The starting design was an 86-residue minibinder that lay with its fourth helix across the target, a tetratricopeptide repeat protein from Bacillales, or possibly one domain of it.

Target sequence: MSVDQNLLGKVLEKEGKIDEAILLYEENVEKGFDGSFPYDRLSIIYRKQGKFADEIRILEKAISVFEKVNKQRPDRDPKLHQYKKRLEKAKKLME

Starting design: QKITLEQLYALLLKLKKDKKAEIKEFVKILEKTGDIEEVLKAIKEAAKKYAPEFAGYSFSNFTQEEKNYIINMLMSLETEIEEEED

This is the structural model for those sequences.
């Protein structure tokens, strides 16, 4: 679970190696990475692929993680708001 | 006096709103060099131009944990810019 894995995932995306990038981001998500980047990237990737159930799963995990983040962390509340809005849209798209 | 993470986030949000090219450049520097200290130096230079209320602070002496958080924050802000352009 590291920033270096997130940077590698970003490089892999730029190289068109989307499945490899997904694997790196999913590993960070599975470990409960408490920064927004892998959740942001996976939700975008899954939305573009039409995999709305996977996007919903990732967004629900992001919300769960960010509700436990220190309340004084400056990105916490903005990211929670963004994830909740995006989740509502993903649920509509899946229906 | 050292810039707090709250002040740094506020600075980056101001740049994201008004100077999106600067946020993209910070991420390019990070990708090219892998050196968050070079990125922080670039952020301070942008503050001198566009957000002088932050320019007087020190942008050094962050812990590794804080540096990792700053890196994640930058990459997420760039992602938001890209989403807005789509």
């Amino acid at each position: 679970m590291s920033v270096d894995q997130n940077l590698l995932g970003k490089v892999l995306e730029k190289e068109g190696k989307i499945d490899e990038a997904i694997l790196l981001y999913e590993e960070n998500v599975e470990k409960g990475f408490d920064g927004s980047f892998p959740y942001d990237r996976l939700s975008i990737i899954y939305r573009k692929q039409g995999k709305f159930a996977d996007e919903i799963r990732i967004l629900e995990k992001a919300i769960s993680v960010f509700e436990k983040v220190n309340k004084q962390r400056p990105d916490r509340d903005p990211k929670l708001h963004q994830y909740k809005k995006r989740l509502e849209k993903a649920k509509k798209l899946m229906e | 006096q050292k810039i707090t993470l709250e002040q740094l986030y506020a600075l980056l949000l101001k740049l994201k709103k008004d100077k999106k090219a600067e946020i993209k450049e910070f991420v390019k520097i990070l990708e090219k060099t892998g050196d968050i200290e070079e990125v922080l130096k670039a952020i301070k230079e942008a503050a001198k131009k566009y957000a002088p209320e932050f320019a007087g602070y020190s942008f050094s002496n962050f812990t590794q944990e804080e540096k990792n958080y700053i890196i994640n924050m930058l990459m997420s802000l760039e992602t938001e810019i890209e989403e807005e352009e789509d």

All structures here were predicted, and every verdict on binding was computed from their interfaces rather than measured.

Along the binder's fourth helix, N68 and I71 rested on target V3, while Y69 lay against the target's R73–D75 loop. Binder N72 hydrogen-bonded to the backbone of target S36 and F37, with binder S76 bonding nearby, and binder M75 sat among target N6, L7 and F37. Binder E78, E80, E82 and E83 formed salt bridges with target K10, K79, R41 and R86, respectively. From the first two helices, binder Y9 reached target P74 and D75, L30 touched target L7, and E31 paired with target K10 and K14.

Each new design added binder substitutions to the working design, the best one so far, and was compared with it.

N72L/E80Q gave a large predicted loss. Leucine could not make the asparagine's hydrogen bonds to the backbone of target S36 and F37, and lay against target V3 and F33 instead. Binder Q80 gave up the salt bridge to target K79 and the hydrogen bond to target Q82. Either loss of polar contacts could have contributed.

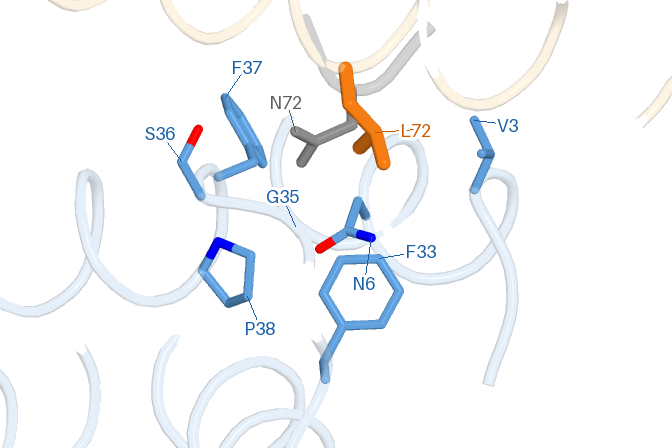
N72L near target G35, S36 and F37, with the old side chain gray, the new one orange and target residues blue. Here and below, any dashes link polar atoms that lie close in one sampled model; a bond that most other predictions lack is treated as absent in the text.

L5V/E78V was predicted to diminish binding. Binder L5 had only grazed target P74, so little was lost when valine fell short of it. The likelier cost was at binder position 78, where an uncharged valine could not keep the salt bridge to target K10.

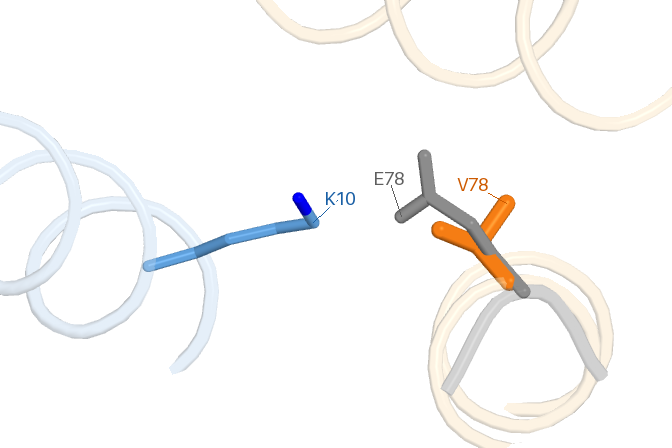
E78V beside target K10.

L5S/E6D was predicted to be harmless, and the working design stayed as it was. Both binder positions skimmed the target's loop around Q72 and P74 before and after, which suggests that little depended on these side chains.

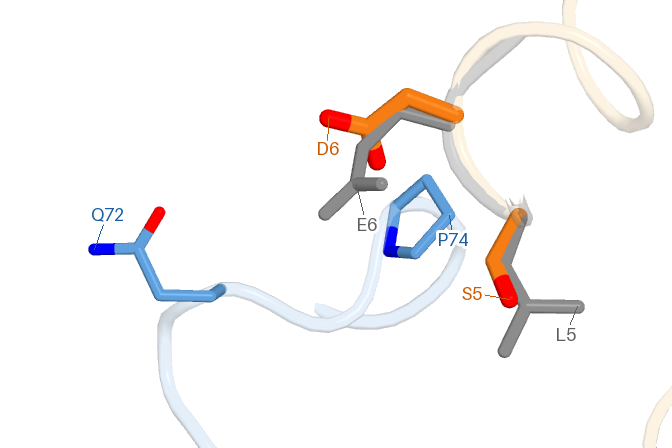
L5S and E6D with target Q72 and P74.

For Y9E/E82G, the result was a predicted loss. Binder E9 still touched target P74 but no longer target D75, an acid that could repel it. Glycine at binder position 82 removed the salt bridge to target R41 and may also have loosened the helix. The two effects could not be separated.

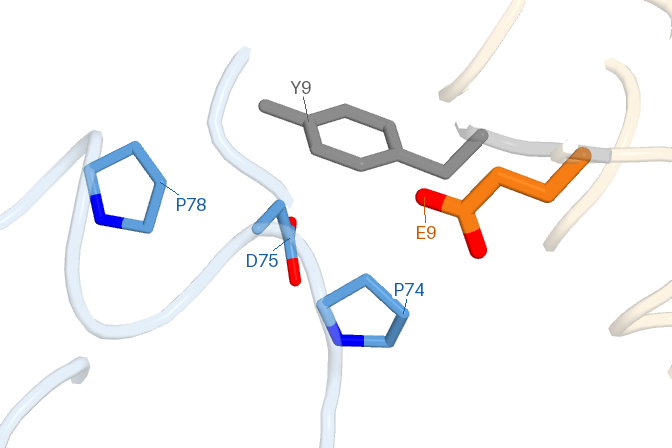
Y9E with target P74, D75 and P78.

E31D/Y69R left predicted binding about level and was not kept. Binder D31, though shorter, still paired with target K10 and K14. Binder R69 lost the tyrosine's contacts with target P74 and D75 and brought a like charge near target R73, but it gained a salt bridge and a backbone hydrogen bond with target D34, perhaps an even trade.

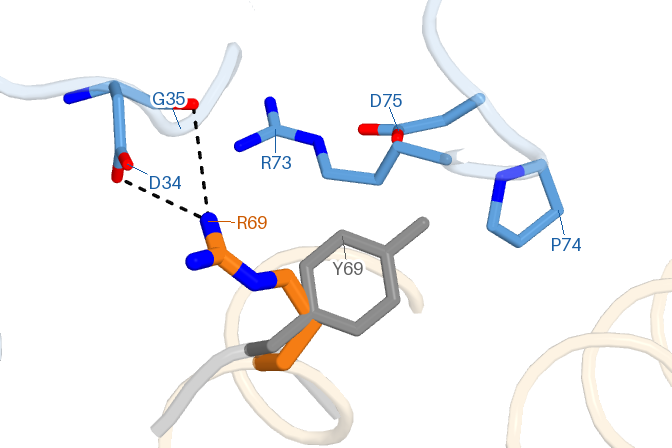
Y69R with target D34, R73, P74 and D75.

N72F/E78G brought a large predicted loss. The complex could not be modelled reliably, so the new contacts were unknown. Chemically, phenylalanine had no way to replace the hydrogen bonds to the backbone of target S36 and F37, nor glycine the charge facing target K10.

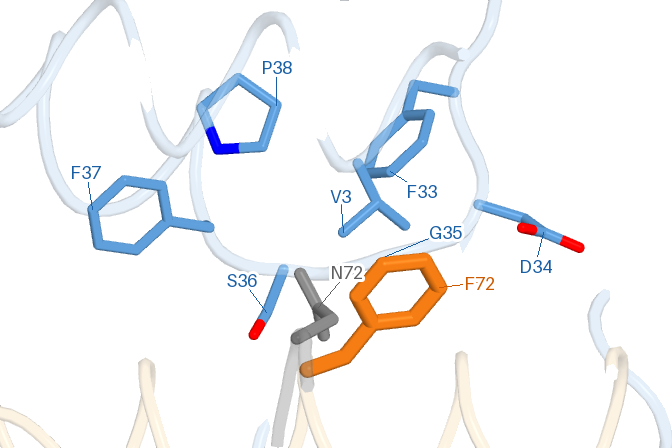
N72F with target F33, G35, S36 and F37.

E78H/E82Q was predicted to be harmful. Binder H78 held target K10 by a hydrogen bond in place of a salt bridge, and binder Q82 only brushed target K10 and R41. Polarity alone seemed a poor replacement for negative charge along this basic patch.

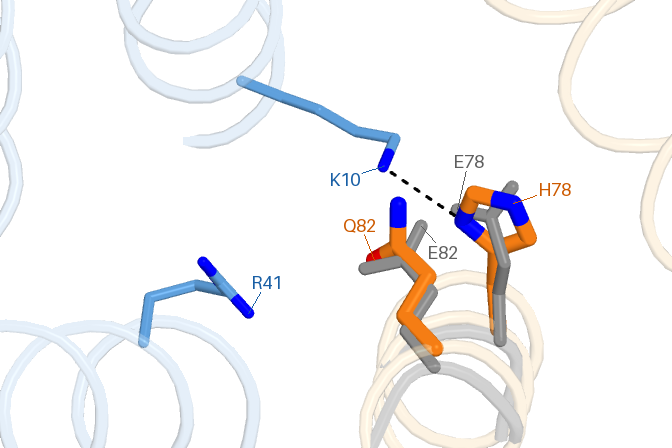
E78H and E82Q with target K10 and R41.

N61G/S76T produced a predicted gain and became the working design. Binder T76 kept the hydrogen bond to target S36, lost those to target D40 and the F37 backbone, and came to rest against target K79, plausibly helped by its extra methyl group. Binder position 61, in a loop, had no lasting target contact in either form, though glycine might have eased the loop's shape. Neither substitution was tried alone.

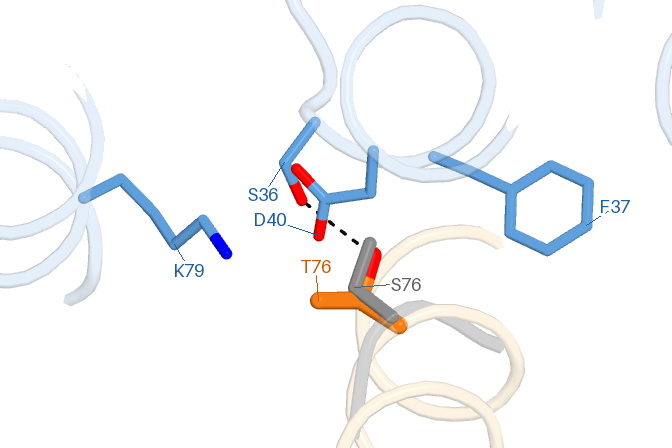
S76T with target S36, F37, D40 and K79.

Made on that new background, N72H/E78D was predicted to diminish binding sharply. Binder D78 preserved the salt bridge to target K10. Binder H72 still bonded to the backbone of target S36, but lost the bonds to the target's F37 backbone and S36 side chain. That pointed to the histidine ring as a poor fit, although the shorter acid may have shared the cost.

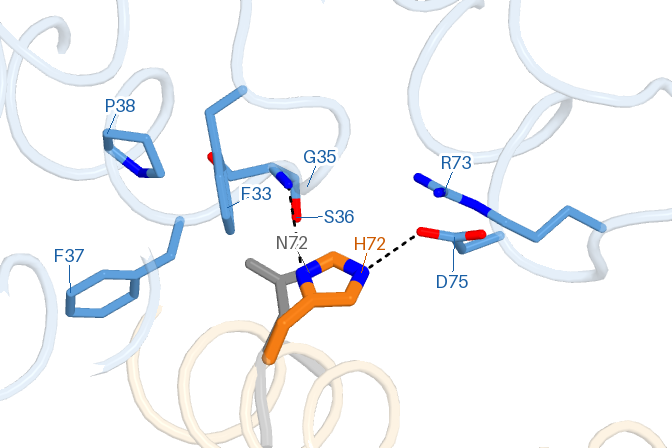
N72H with target G35, S36 and F37.

With E78Q/E80P, the predicted loss was large. No dependable binding arrangement emerged. The substitutions removed the binder acids that had paired with target K10 and K79, and proline, which lacks a backbone amide hydrogen, probably also disrupted the main binding helix.

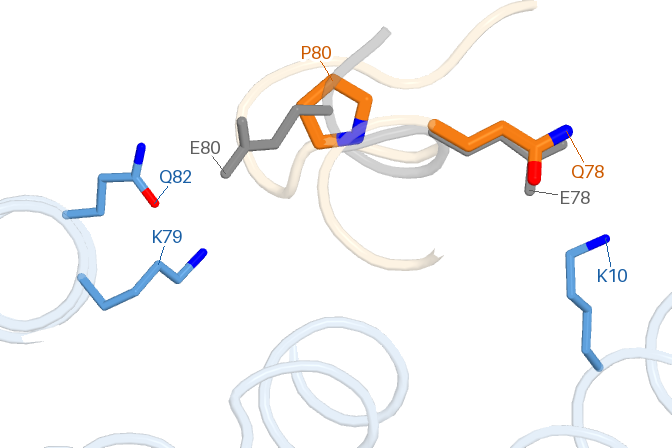
E78Q and E80P with target K10, K79 and Q82.

Y9H/E31T was predicted to be harmless and was not carried forward. Binder H9 kept contact with target P74 but not D75. Binder T31 still leaned on target K10, without the salt bridges to target K10 and K14. Those bridges from the second helix therefore looked dispensable.

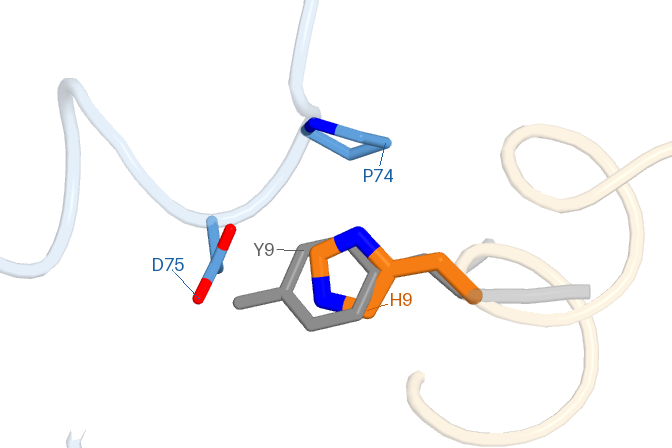
Y9H with target P74 and D75.

L5V/M75Y was predicted to be very harmful. Binder V5 again lost only a glancing touch on target P74. Binder Y75 remained against target L7, K10 and F37 but lost the methionine's contact with target N6. The contacts alone did not explain so large a drop, but a broad, rigid ring may have fitted badly where a flexible chain had lain.

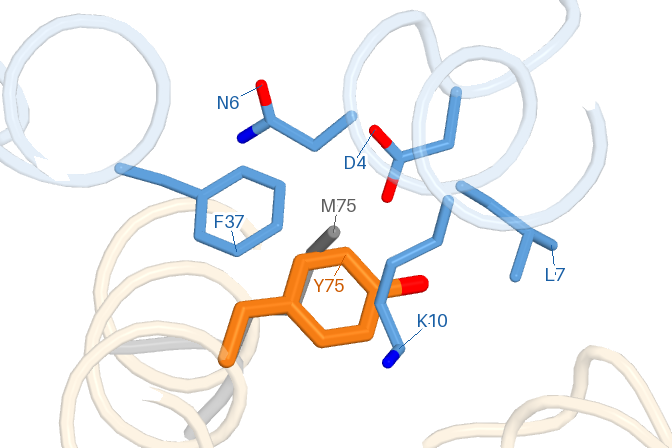
M75Y with target N6, L7, K10 and F37.

N72L/T79W led to a large predicted loss. The binder's placement was too uncertain to read contacts from. Leucine again removed the polar group that had bonded to target S36 and F37. Binder T79 had sat just within reach of target F37, D40, R41 and I44, where tryptophan may have lacked room.

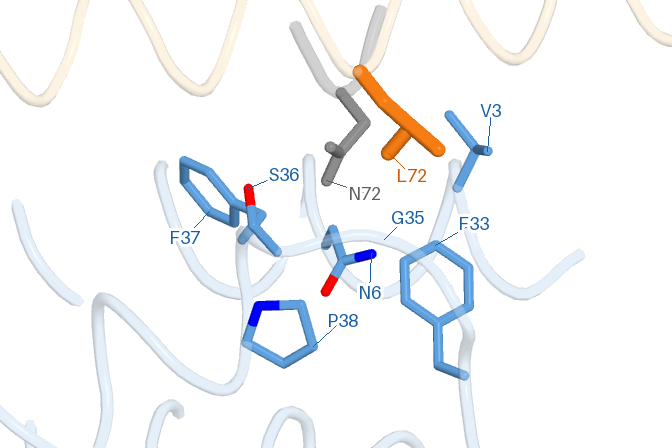
N72L with target V3, G35, S36 and F37.

E31K/M75K was predicted to diminish binding severely. It yielded no trustworthy model of the complex. Both new lysines would have put positive charge near target K10, and binder K75 would also have carried it onto the greasy surface of target L7 and F37. Repulsion and a poorly solvated charge were both plausible causes.

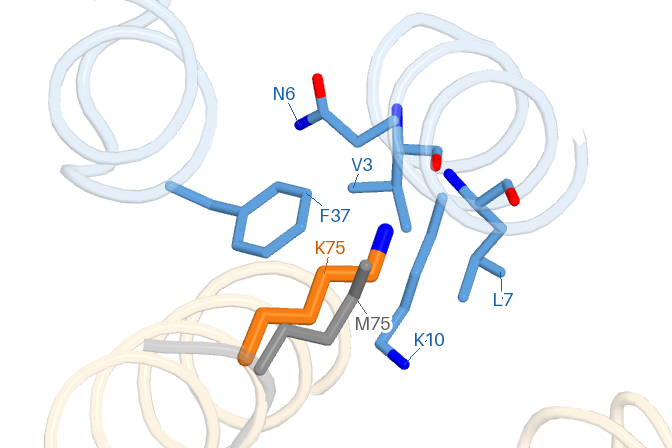
M75K, laid onto the earlier design's pose, with target N6, L7, K10 and F37.

The outcome for E78L/E83A was a predicted loss. Binder L78 made only marginal contact with target K10, where glutamate had formed a salt bridge, and binder A83 no longer reached target I44. Missing charge and missing reach could each have mattered.

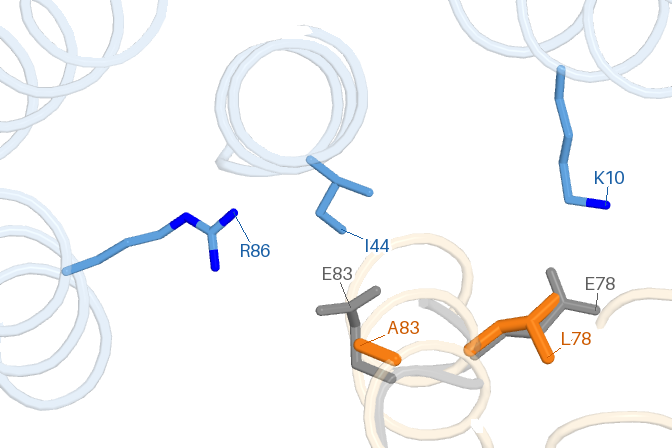
E78L and E83A with target K10, I44 and R86.

Y69S/N72D was predicted to boost binding and became the working design. Binder D72, nearly the same shape as asparagine, kept the hydrogen bonds to the backbone of target S36 and F37. It added contact with target F33 and a salt bridge to target R73, though it also lay near the like charge of target D75. A carboxylate suits the exposed backbone amides at the start of a helix, which is where target S36 and F37 sat.

Binder S69 surrendered nearly all the tyrosine's contacts, while binder M73 and L5 settled against target P74. The smaller side chain may have let that loop draw closer, so the gain could be credited only to the pair.

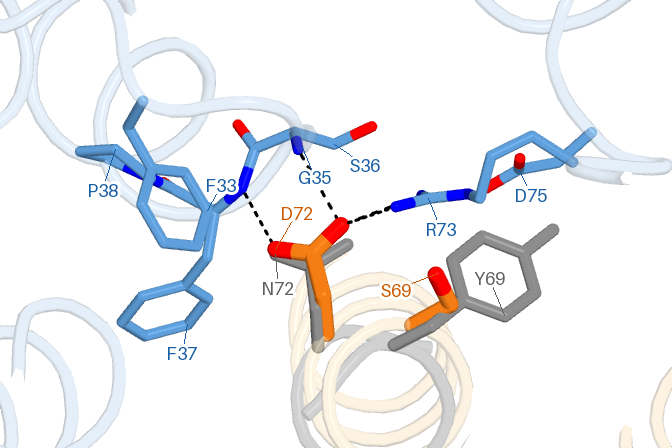
Y69S and N72D with target S36, F37, R73 and D75.

A10D/M75L made no appreciable difference to predicted binding and was left behind. Binder position 10 stayed clear of the target. Binder L75 kept target L7 and F37 covered and touched target K10 in place of N6. Since tyrosine had also lost target N6, that contact probably mattered less than a side chain of modest size and nonpolar character.

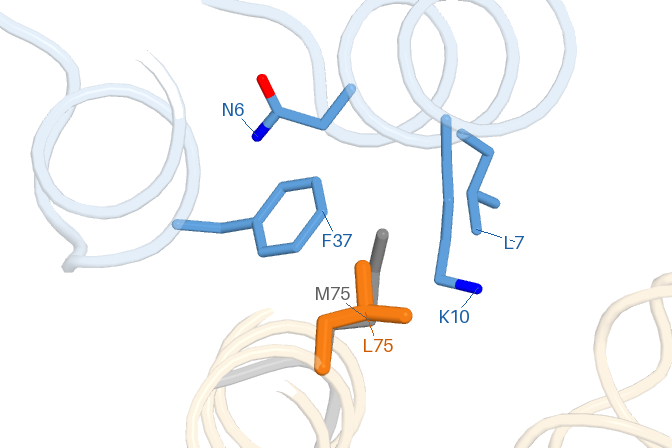
M75L with target N6, L7, K10 and F37.

Y9F/L30V was predicted to be harmless, so the working design stood. Binder F9 lay against target R73, P74 and D75, apparently needing no hydroxyl, and binder V30 still reached target L7. The salt bridge from binder D72 to target R73 disappeared, which suggested that it was not essential or was offset by new contacts from the first helix.

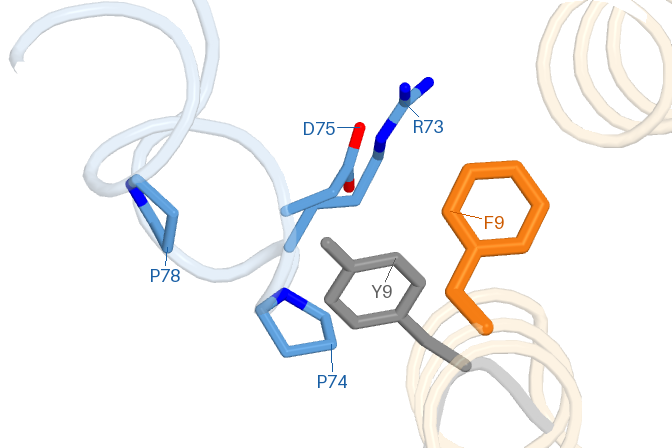
Y9F with target R73, P74 and D75.

I71Y/D72Q resulted in a large predicted loss. Binder Y71 added contact with target L7 and a hydrogen bond to the backbone of target V3. The longer binder Q72, however, lost the bonds to the backbone of target S36 and F37, along with the salt bridge to target R73. This matched the earlier losses at binder position 72, though a cost from the bulky tyrosine could not be excluded.

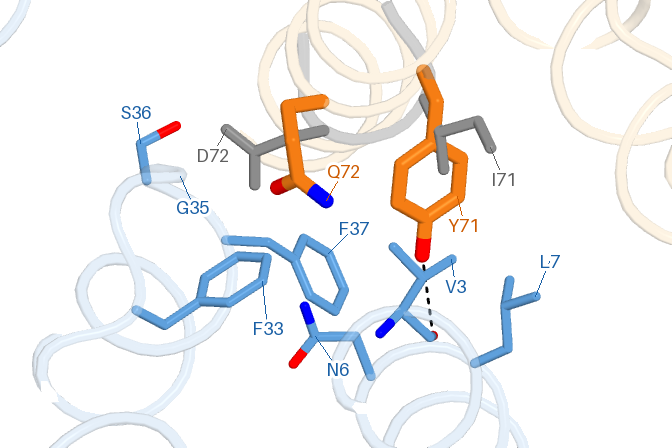
I71Y and D72Q with target V3, L7, S36 and F37.

The best design overall carried N61G/Y69S/N72D/S76T. It showed a large predicted gain over the starting design, and its interface was modelled with confidence.

Final design: QKITLEQLYALLLKLKKDKKAEIKEFVKILEKTGDIEEVLKAIKEAAKKYAPEFAGYSFSGFTQEEKNSIIDMLMTLETEIEEEED

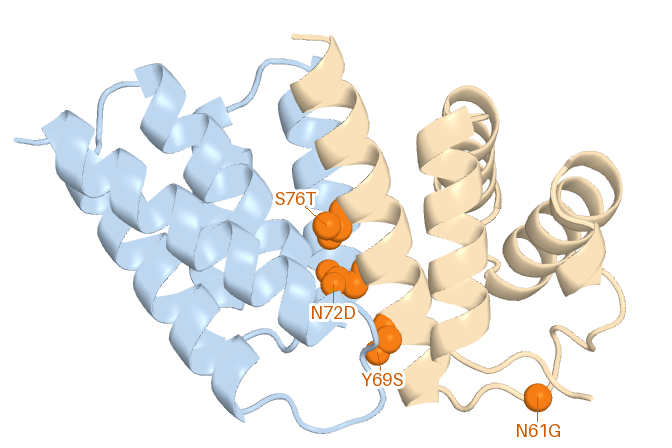
The whole final complex, with the target pale blue, the binder pale orange and the side chains that differ from the start as orange spheres.

The predictions favored, above all, a short polar side chain at binder position 72 that could hydrogen-bond to the backbone of target S36 and F37. Asparagine served, and aspartate did better when paired with serine at binder position 69. Every design with leucine, phenylalanine, histidine or glutamine at 72 suffered a large predicted loss. Binder position 75 suited methionine or leucine against target L7 and F37, while designs with tyrosine or lysine there fared badly. Threonine at binder position 76, between target S36 and K79, was favored in company with glycine at binder position 61.

Around that core, the predictions favored keeping the acids of the binder's fourth helix, especially E78 opposite target K10, along with E80 by target K79, E82 by target R41 and E83 by target I44. Binder positions 5, 6, 9, 30 and 31 tolerated some variation. Because substitutions always came in pairs, these preferences remained inferences. On that evidence, the things to avoid were extra bulk at binder positions 72 and 75, positive charge facing target K10, and proline or glycine within the binding helix.